The starting design is a 93-residue minibinder that rests its first and third helices against a SnoaL-like domain-containing protein from Actinomycetes.

Target sequence: MPRTPEEEATAALAMRAVLLMPDGSAADFAALYAPDAVNREAVAEPPECRALGPTAFHATARWLRSAFADLTFPVDDVVVDGEVAVTLGEMAGRHTGSFTLWRPDGGLDRVLPATGRAFRVRHAHALRIRDGLVVEHWAYRDDVGHARQLGWLPPGPVYLLRSRLATASLRRQLLAGRETTGQQS

Starting binder sequence: MFYGFIVDWIRFTEDVIEEAFSKLSKSGLPDLSPEELREAIRDYVKKAVEEFFEKQRLDRFSEKHREAMINQFVEDVLDSVLELYELSRLRLR

This is the structural model for those sequences.
């Protein structure tokens, strides 16, 4: 079933959006995402990831890069239906940095310290594209498999202690930085 | 699935490990084999894991797959409790 030129463009933009995640620049994201683009997956991510537009999507990419070395998003296929494209593929990397999880109110919930383990999990991305720009993103990922491969599930008692200490440490750093900058929302 | 489940699981695991370890400590920590210690807390751990999975609304899995997941998580939690228990004994208490 051949795609129309419009469908091919939609597929190409979706592919590019996924492939920017490992190493795309702020300029790359600004060129691809609408100013009001919504990431429906930014639920447990840092607060800067939850805003609208390309800066927030770039923040998500930096968040993943800070936790995972050798980050890749191999794409096996792209399915297009109108303005929506779905990429089918994987997310892979190695857990070399701290992975942070955040509460709905924007506060730090948990730090999962590096385990050094590699992972490869199924990951599908849905992207809505209008006027040549991404306006909306949502996804499905094997989060249980991800956690098992990384040693988060089951966590050992020593790992749990490391996680508690790292969480307390980062929480203190965030509070100290907030006090020195005088940031107000 | 999303990372919120992972935080919930970590928190749940911490709570169950603490409670199971407390139960073993209150029993006077008899000189039991690892297998005997594991069996002493299995019913508690199994009930806790089953309760957690009911709250997670995993109704899309077949009953067979759901039971297999629960059984694996029970064994995972038991492993963690026994690891903590052995660590506490190495501190010569």
């Amino acid at each position: 079933m051949p795609r129309t030129p419009e469908e091919e463009a939609t597929a190409a933009l979706a592919m590019r959006a996924v492939l920017l995640m490992p190493d795309g620049s702020a300029a790359d994201f600004a060129a691809l995402y609408a100013p009001d683009a919504v990431n429906r997956e930014a639920v447990a991510e840092p607060p800067e990831c939850r805003a609208l537009g390309p800066t927030a999507f770039h923040a998500t990419a930096r968040w993943l890069r800070s936790a995972f070395a050798d980050l890749t998003f191999p794409v096996d296929d792209v399915v297009v239906d109108g303005e929506v494209a779905v990429t089918l593929g994987e997310m892979a990397g190695r857990h070399t940095g701290s992975f942070t999880l955040w509460r709905p109110d924007g506060g730090l919930d948990r730090v999962l310290p590096a385990t050094g383990r590699a992972f490869r999990v199924r990951h599908a991305h849905a992207l809505r594209i209008r006027d040549g720009l991404v306006v909306e993103h949502w996804a499905y990922r094997d989060d249980v498999g991800h956690a098992r491969q990384l040693g988060w599930l089951p966590p050992g008692p020593v790992y749990l202690l490391r996680s508690r200490l790292a969480t307390a440490s980062l929480r203190r750093q965030l509070l100290a930085g907030r006090e020195t900058t005088g940031q107000q929302s | 699935m999303f990372y919120g489940f992972i935080v919930d699981w970590i928190r749940f695991t911490e709570d169950v490990i603490e409670e199971a370890f407390s139960k073993l400590s209150k029993s006077g920590l008899p000189d039991l084999s690892p297998e005997e210690l594991r069996e002493a807390i299995r019913d508690y751990v199994k009930k806790a894991v089953e309760e957690f999975f009911e709250k997670q609304r995993l109704d899309r899995f077949s009953e067979k797959h759901r039971e297999a997941m629960i059984n694996q998580f029970v064994e995972d939690v038991l492993d963690s409790v026994l690891e903590l228990y052995e660590l506490s004994r190495l501190r010569l208490r």

Helix 1 runs from Y3, nestled among the target's W63, F99, L101, R141 and H146, to E14, which pairs with the target's R110 and R164. Helix 3 lies along the target's R148 and its proline-rich stretch from L153 to P157.

All structures and binding effects here are inferred by computation, not observed in experiments. Each candidate edits the baseline, the best design so far. Edits are always in the binder, and residues numbered above 93 always belong to the target.

## Candidate 1

Suppose Y3L/W9Y is introduced. What happens to binding?

Prediction: Binding stays about the same, and the baseline stands.

In helix 1, L3 keeps the target's L101 and trades the tyrosine's other partners for the target's A44 and D143. Y9 covers L153 as tryptophan did. Nearby, the binder's F2 and I6 gain packing, which may offset what the smaller side chains give up.

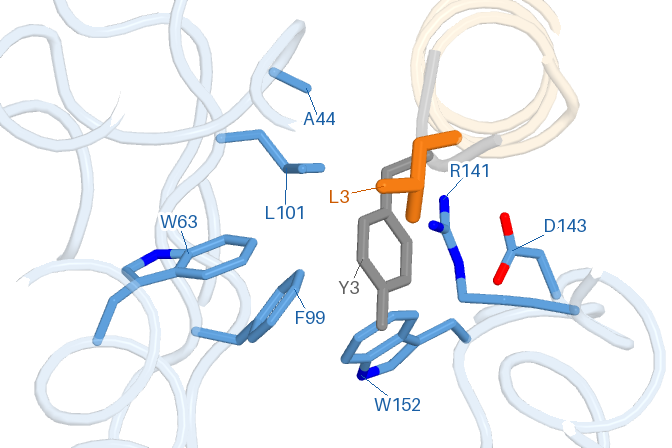
Y3L with target residues including F99, L101 and D143, showing the old side chain in gray, the new in orange and the target in blue. In every panel, a dashed line is a polar contact in that particular model; the text counts only contacts that most of the models share.

## Candidate 2

Would I10L give a better binder than the baseline?

Prediction: No, a roughly equivalent one, so the edit is not kept.

Leucine branches farther from the backbone than isoleucine, and this helix 1 position now reaches R110 and L160 as well as P155. The binder's F73 meanwhile leaves R148. Wider contact does not by itself guarantee a gain.

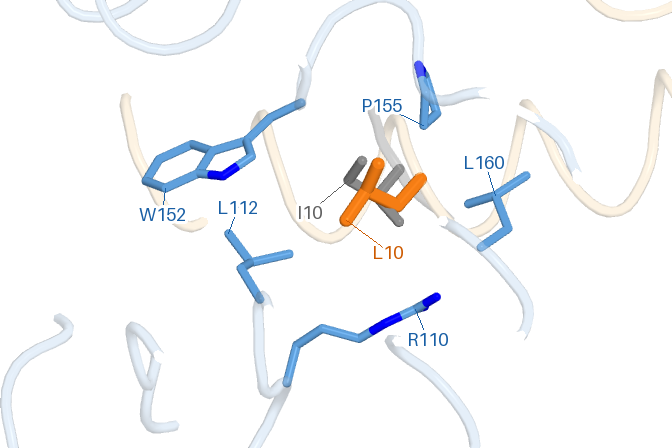
I10L with the target's R110, P155 and L160.

## Candidate 3

Is I10L/D76Y/S80Y likely to hurt the interaction?

Prediction: Yes, it likely does, and the baseline is unchanged.

L10 behaves as before. In helix 3, both tyrosines hydrogen-bond to the target backbone at P155, and Y80 packs along P155 to P157. However, D76's salt bridge to R148 goes, as does E14's to R164. Since I10L alone is neutral, the tyrosines are the likely burden, perhaps through lost charge pairing.

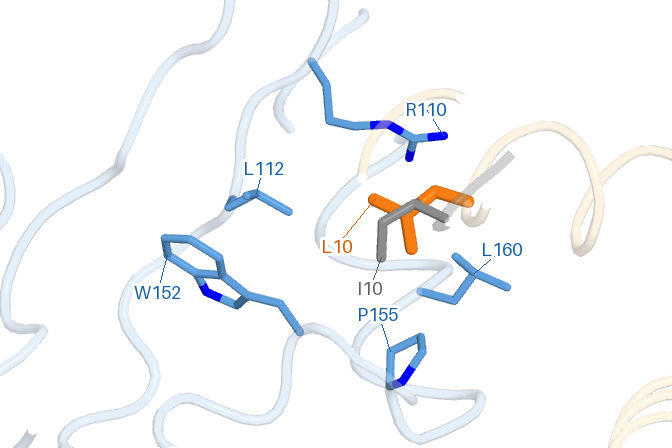
I10L with the target's R110, L112, W152, P155 and L160.

## Candidate 4

What happens to binding with F2M/I6A?

Prediction: Binding decreases, so both edits are dropped.

M2, in the loop before helix 1, packs against R141 and D143, where phenylalanine only grazes D143. A6 is too short to keep isoleucine's packing on A147. That lost nonpolar contact plausibly outweighs the gain, though the edits are not tested apart.

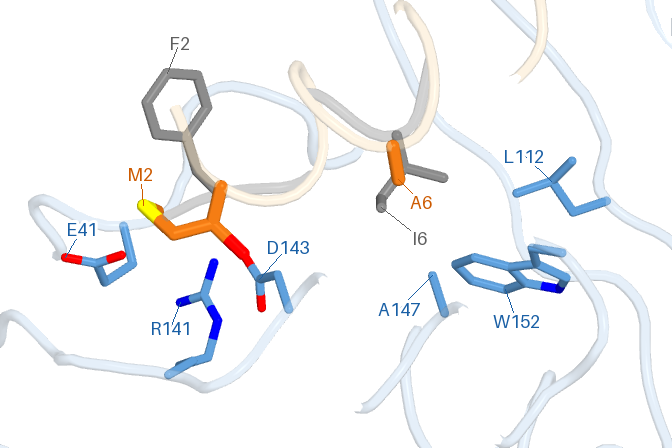
F2M/I6A with the target's R141, D143 and A147.

## Candidate 5

Would ordering I17M give a better binder?

Prediction: Yes, a better binder, and it becomes the baseline.

I17, in helix 1, only brushes L160. The longer, flexible methionine packs against both P157 and L160, and the binder's L87 also meets P157, although F73 leaves R148. This lone edit suggests that the nonpolar face of this target helix rewards extra reach.

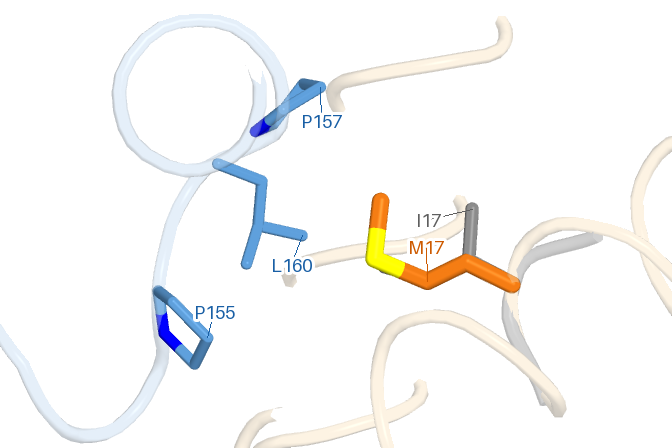
I17M with the target's P155, P157 and L160.

## Candidate 6

Is E18M/D76V likely to harm the interaction?

Prediction: Yes, severely. Neither edit is kept.

Each edit removes an acid paired with a target arginine. M18, in helix 1, loses R164 and finds no lasting partner. V76, in helix 3, still touches P154 but cannot pair with R148, and S80 loses its hydrogen bond to P155. As in candidate 3, replacing D76 accompanies a decline, hinting that its charge matters.

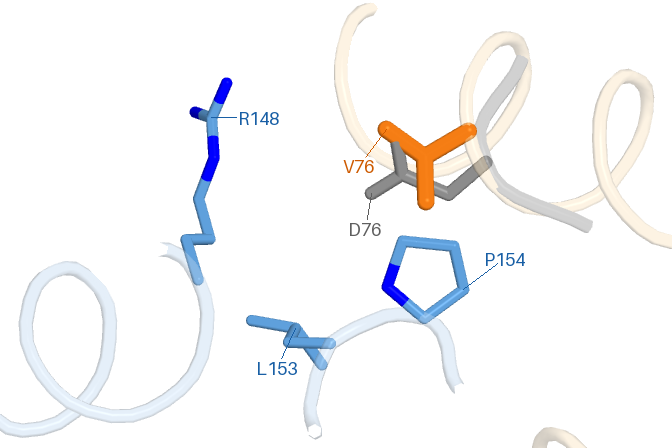
D76V with the target's R148, L153 and P154.

## Candidate 7

Suppose F2S/V7T is introduced. How does binding respond?

Prediction: Binding increases, and both edits join the baseline.

S2 gives up phenylalanine's packing on D143 and V144 for a backbone hydrogen bond to D143. T7 only skims L101 and D109, whereas valine packs on L101 and R110. The binder's Y3 gains a hydrogen bond to R141 and contact with W152. The start of helix 1 may be seating better, but neither edit can be credited alone.

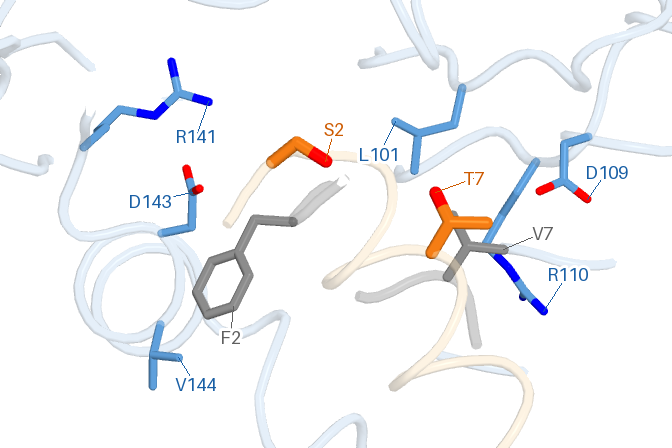
F2S/V7T with the target's L101, D109, R110, D143 and V144.

## Candidate 8

Would G4F/E18P/Q72E improve on the baseline?

Prediction: Yes, it is a better binder, and all three edits carry forward.

Glycine at position 4 scarcely meets the target's A44, while phenylalanine covers the target loop residues V43, A44 and P104. In helix 3, E72 turns a glancing contact with R148 into packing and a salt bridge. These gains seem to outweigh P18's loss of the bridge to R164. That bridge thus looks dispensable, which points further toward D76V as the problem in candidate 6.

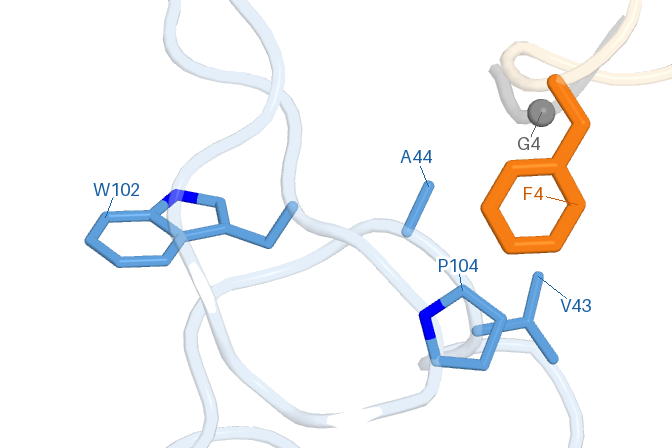
G4F with the target's V43, A44, W102 and P104.

## Candidate 9

Is F5V/E83I likely to hurt the interaction?

Prediction: Yes, badly, and the baseline stays.

In the baseline, F5 in helix 1 packs on V144, and E83 in helix 3 on P157. The candidate has no reliably modelled binding position, so contacts cannot explain the result. Both new residues branch close to the backbone, which helices tend to dislike, but that is only a possible cause.

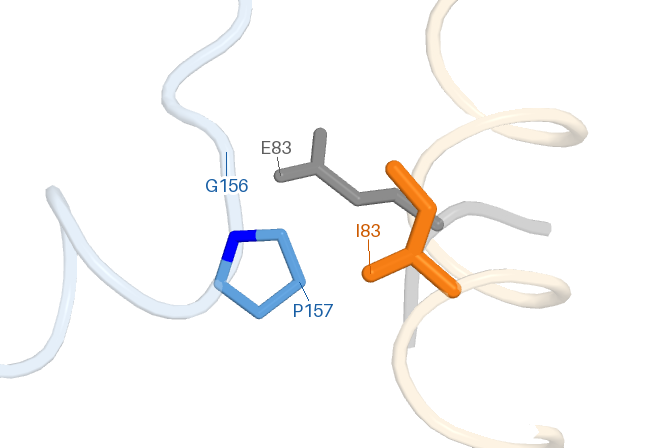
E83I with the target's G156 and P157.

## Candidate 10

What does F4W/T7Y/E83V do to binding?

Prediction: Binding decreases sharply, and the edits are discarded.

The edits replace F4 on the target's V43, A44 and P104, T7 on L101 and D109, and E83 on P157. Again the binder cannot be placed with confidence. Larger rings on neighboring turns of helix 1 might crowd the target, and T7's hydrogen bond to D109 is at stake, but there are no dependable new contacts to check.

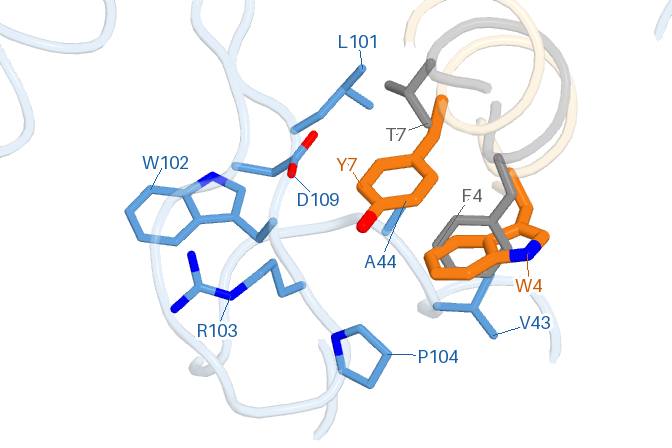
F4W/T7Y with the target's V43, A44, L101, P104 and D109.

## Candidate 11

Would ordering E14D/M17I/L84K give a better binder?

Prediction: No, a much worse one, so the baseline holds.

D14 pairs with both R110 and R164 but lacks glutamate's packing on L160 and R164. I17 undoes the gain of candidate 5, only brushing P155 and L160. K84 still touches P157, but brings a charge to a nonpolar patch. An added salt bridge apparently cannot make up for poorer cover of P157 and L160.

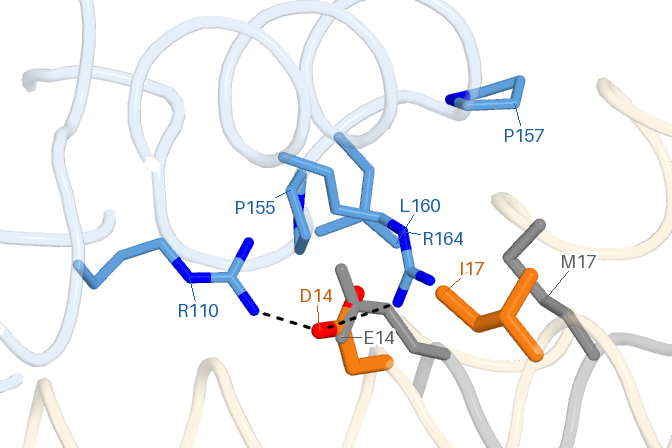
E14D/M17I with the target's R110, P157, L160 and R164.

## Candidate 12

Is Y3F/I10P/E14L likely to weaken the interaction?

Prediction: Yes, greatly. None of the edits is kept.

No trustworthy arrangement emerges, so only the chemistry can be weighed. F3 lacks the hydroxyl with which Y3 can hydrogen-bond to R141 and H146. I10 and E14 both contact R110, and L14 cannot keep the salt bridge. Proline at position 10 may also disrupt helix 1 in the middle of the interface.

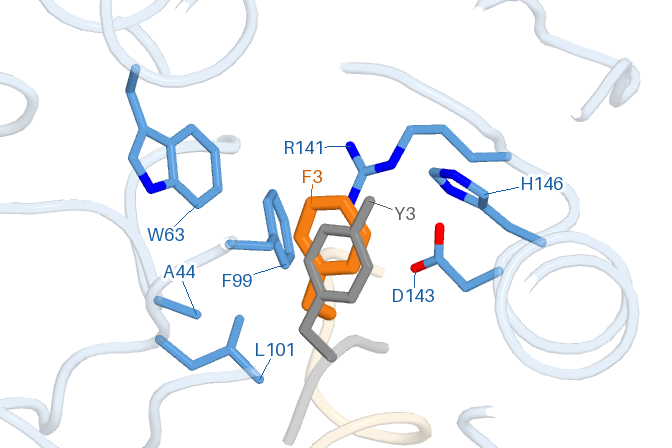
Y3F with the target's F99, L101, R141 and H146.

## Candidate 13

Suppose T7R/E83V is introduced. What happens to binding?

Prediction: Binding decreases, and the baseline remains.

R7 still packs on L101 and D109, but its hydrogen bond moves from D109 to the backbone of W102. The binder's F4 loses the target's A44 and P104, perhaps displaced by the long arginine. V83 keeps P157. Because this complex can still be modelled, E83V alone probably does not explain candidate 10.

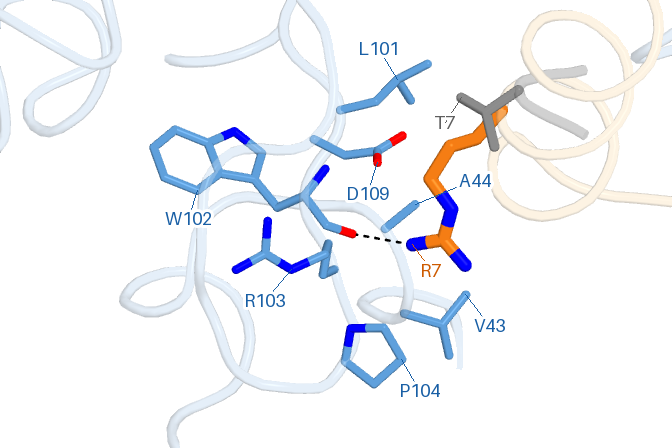
T7R with the target's A44, L101, W102, P104 and D109.

## Candidate 14

Would L84G give a better binder than the baseline?

Prediction: No, a worse binder, so L84 stays.

Without a side chain, position 84 hardly reaches P157, and E72 loses its packing on R148. Glycine may also loosen helix 3. This lone edit supports keeping a substantial side chain against P157.

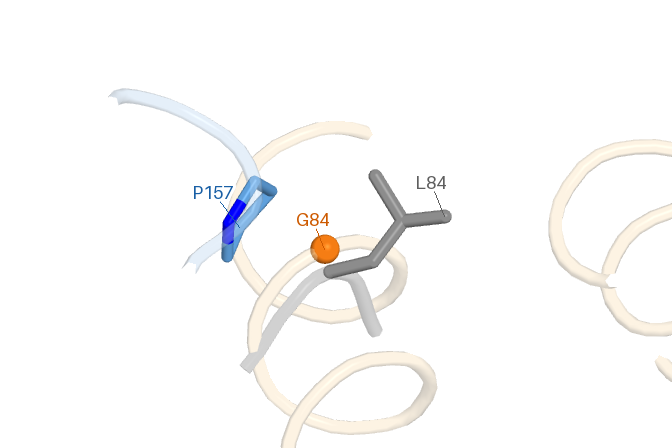
L84G with the target's P157.

## Candidate 15

Is Y3L/W9F/I10L likely to hurt the interaction?

Prediction: No, it should help, and it becomes the baseline.

L3 gives up tyrosine's hydrogen bonds and packs on F99, L101 and D143. The binder's F4 gains L101, W102 and R103, while F5 leaves V144. F9 adds P155 to L153, and L10 adds P155 and L160 to R110.

Y3L and I10L each appear in earlier neutral candidates. The difference could lie in W9F, the combination or the changed surroundings, since F4 is now present to use any room that L3 frees.

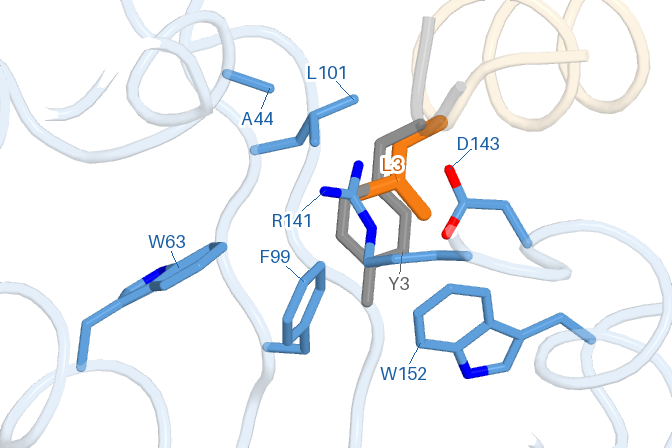
Y3L with the target's F99, L101, R141 and D143.

## Candidate 16

What happens to binding with L3I/L10W/T13Q?

Prediction: Binding falls steeply, and the edits are not kept.

W10 spreads onto L112, W152, Y159 and S163 and hydrogen-bonds to the backbone of W152. Q13 keeps threonine's packing on P155 and adds a hydrogen bond to its backbone. Yet I3 loses F99, trading packing on D143 for a backbone hydrogen bond, and the binder's F4 and T7 both leave L101. The bulkier middle of helix 1, or the reshaped position 3, may unseat the helix's start.

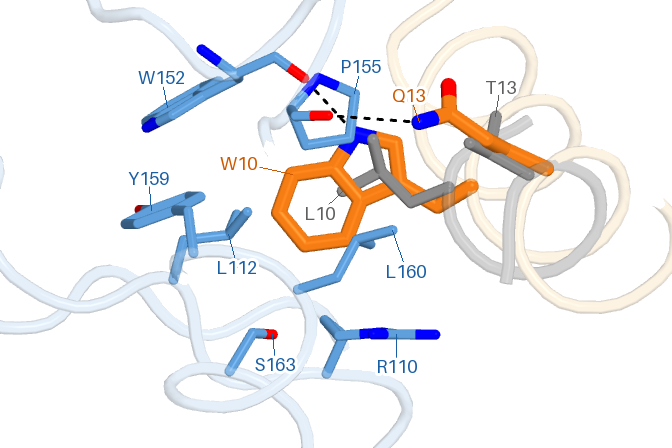
L10W/T13Q with the target's R110, W152, P155 and L160.

## The best design

Candidate 15 is the best overall and is predicted to bind far better than the start, with a confidently modelled interface. It carries F2S/Y3L/G4F/V7T/W9F/I10L/I17M/E18P/Q72E.

Final binder sequence: MSLFFITDFLRFTEDVMPEAFSKLSKSGLPDLSPEELREAIRDYVKKAVEEFFEKQRLDRFSEKHREAMINEFVEDVLDSVLELYELSRLRLR

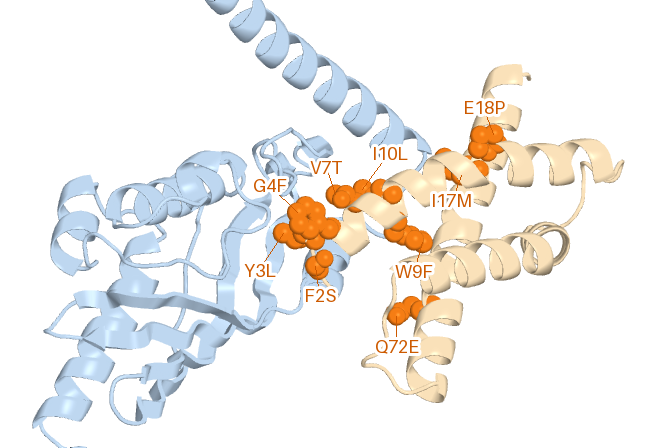
The final complex, with the target in pale blue, the binder in pale orange and side chains that differ from the start as orange spheres.

## What this target wants

The predictions favor nonpolar side chains of well-matched size along helix 1. The binder's L3 and F4 cover the target's F99, L101 and adjoining loops, I6 meets V144 and A147, and F9 and L10 lie on L153, P155 and L160. Position 7 suits a small polar threonine beside D109. The clearest evidence, from single edits, favors methionine at 17 against P157 and L160, and leucine over glycine at 84 against P157.

The favored designs also pair the binder's E14 with R110, E72 and D76 with R148, and R11 with D109, while S80 hydrogen-bonds to the backbone of P155. The acid at position 18 appears expendable.

The predictions disfavor stripping the side chains at 6 or 84, removing the charge at 76, placing large residues at 7, and putting proline or tryptophan at 10. Most of these warnings come from combined edits, so they apply to individual residues only tentatively.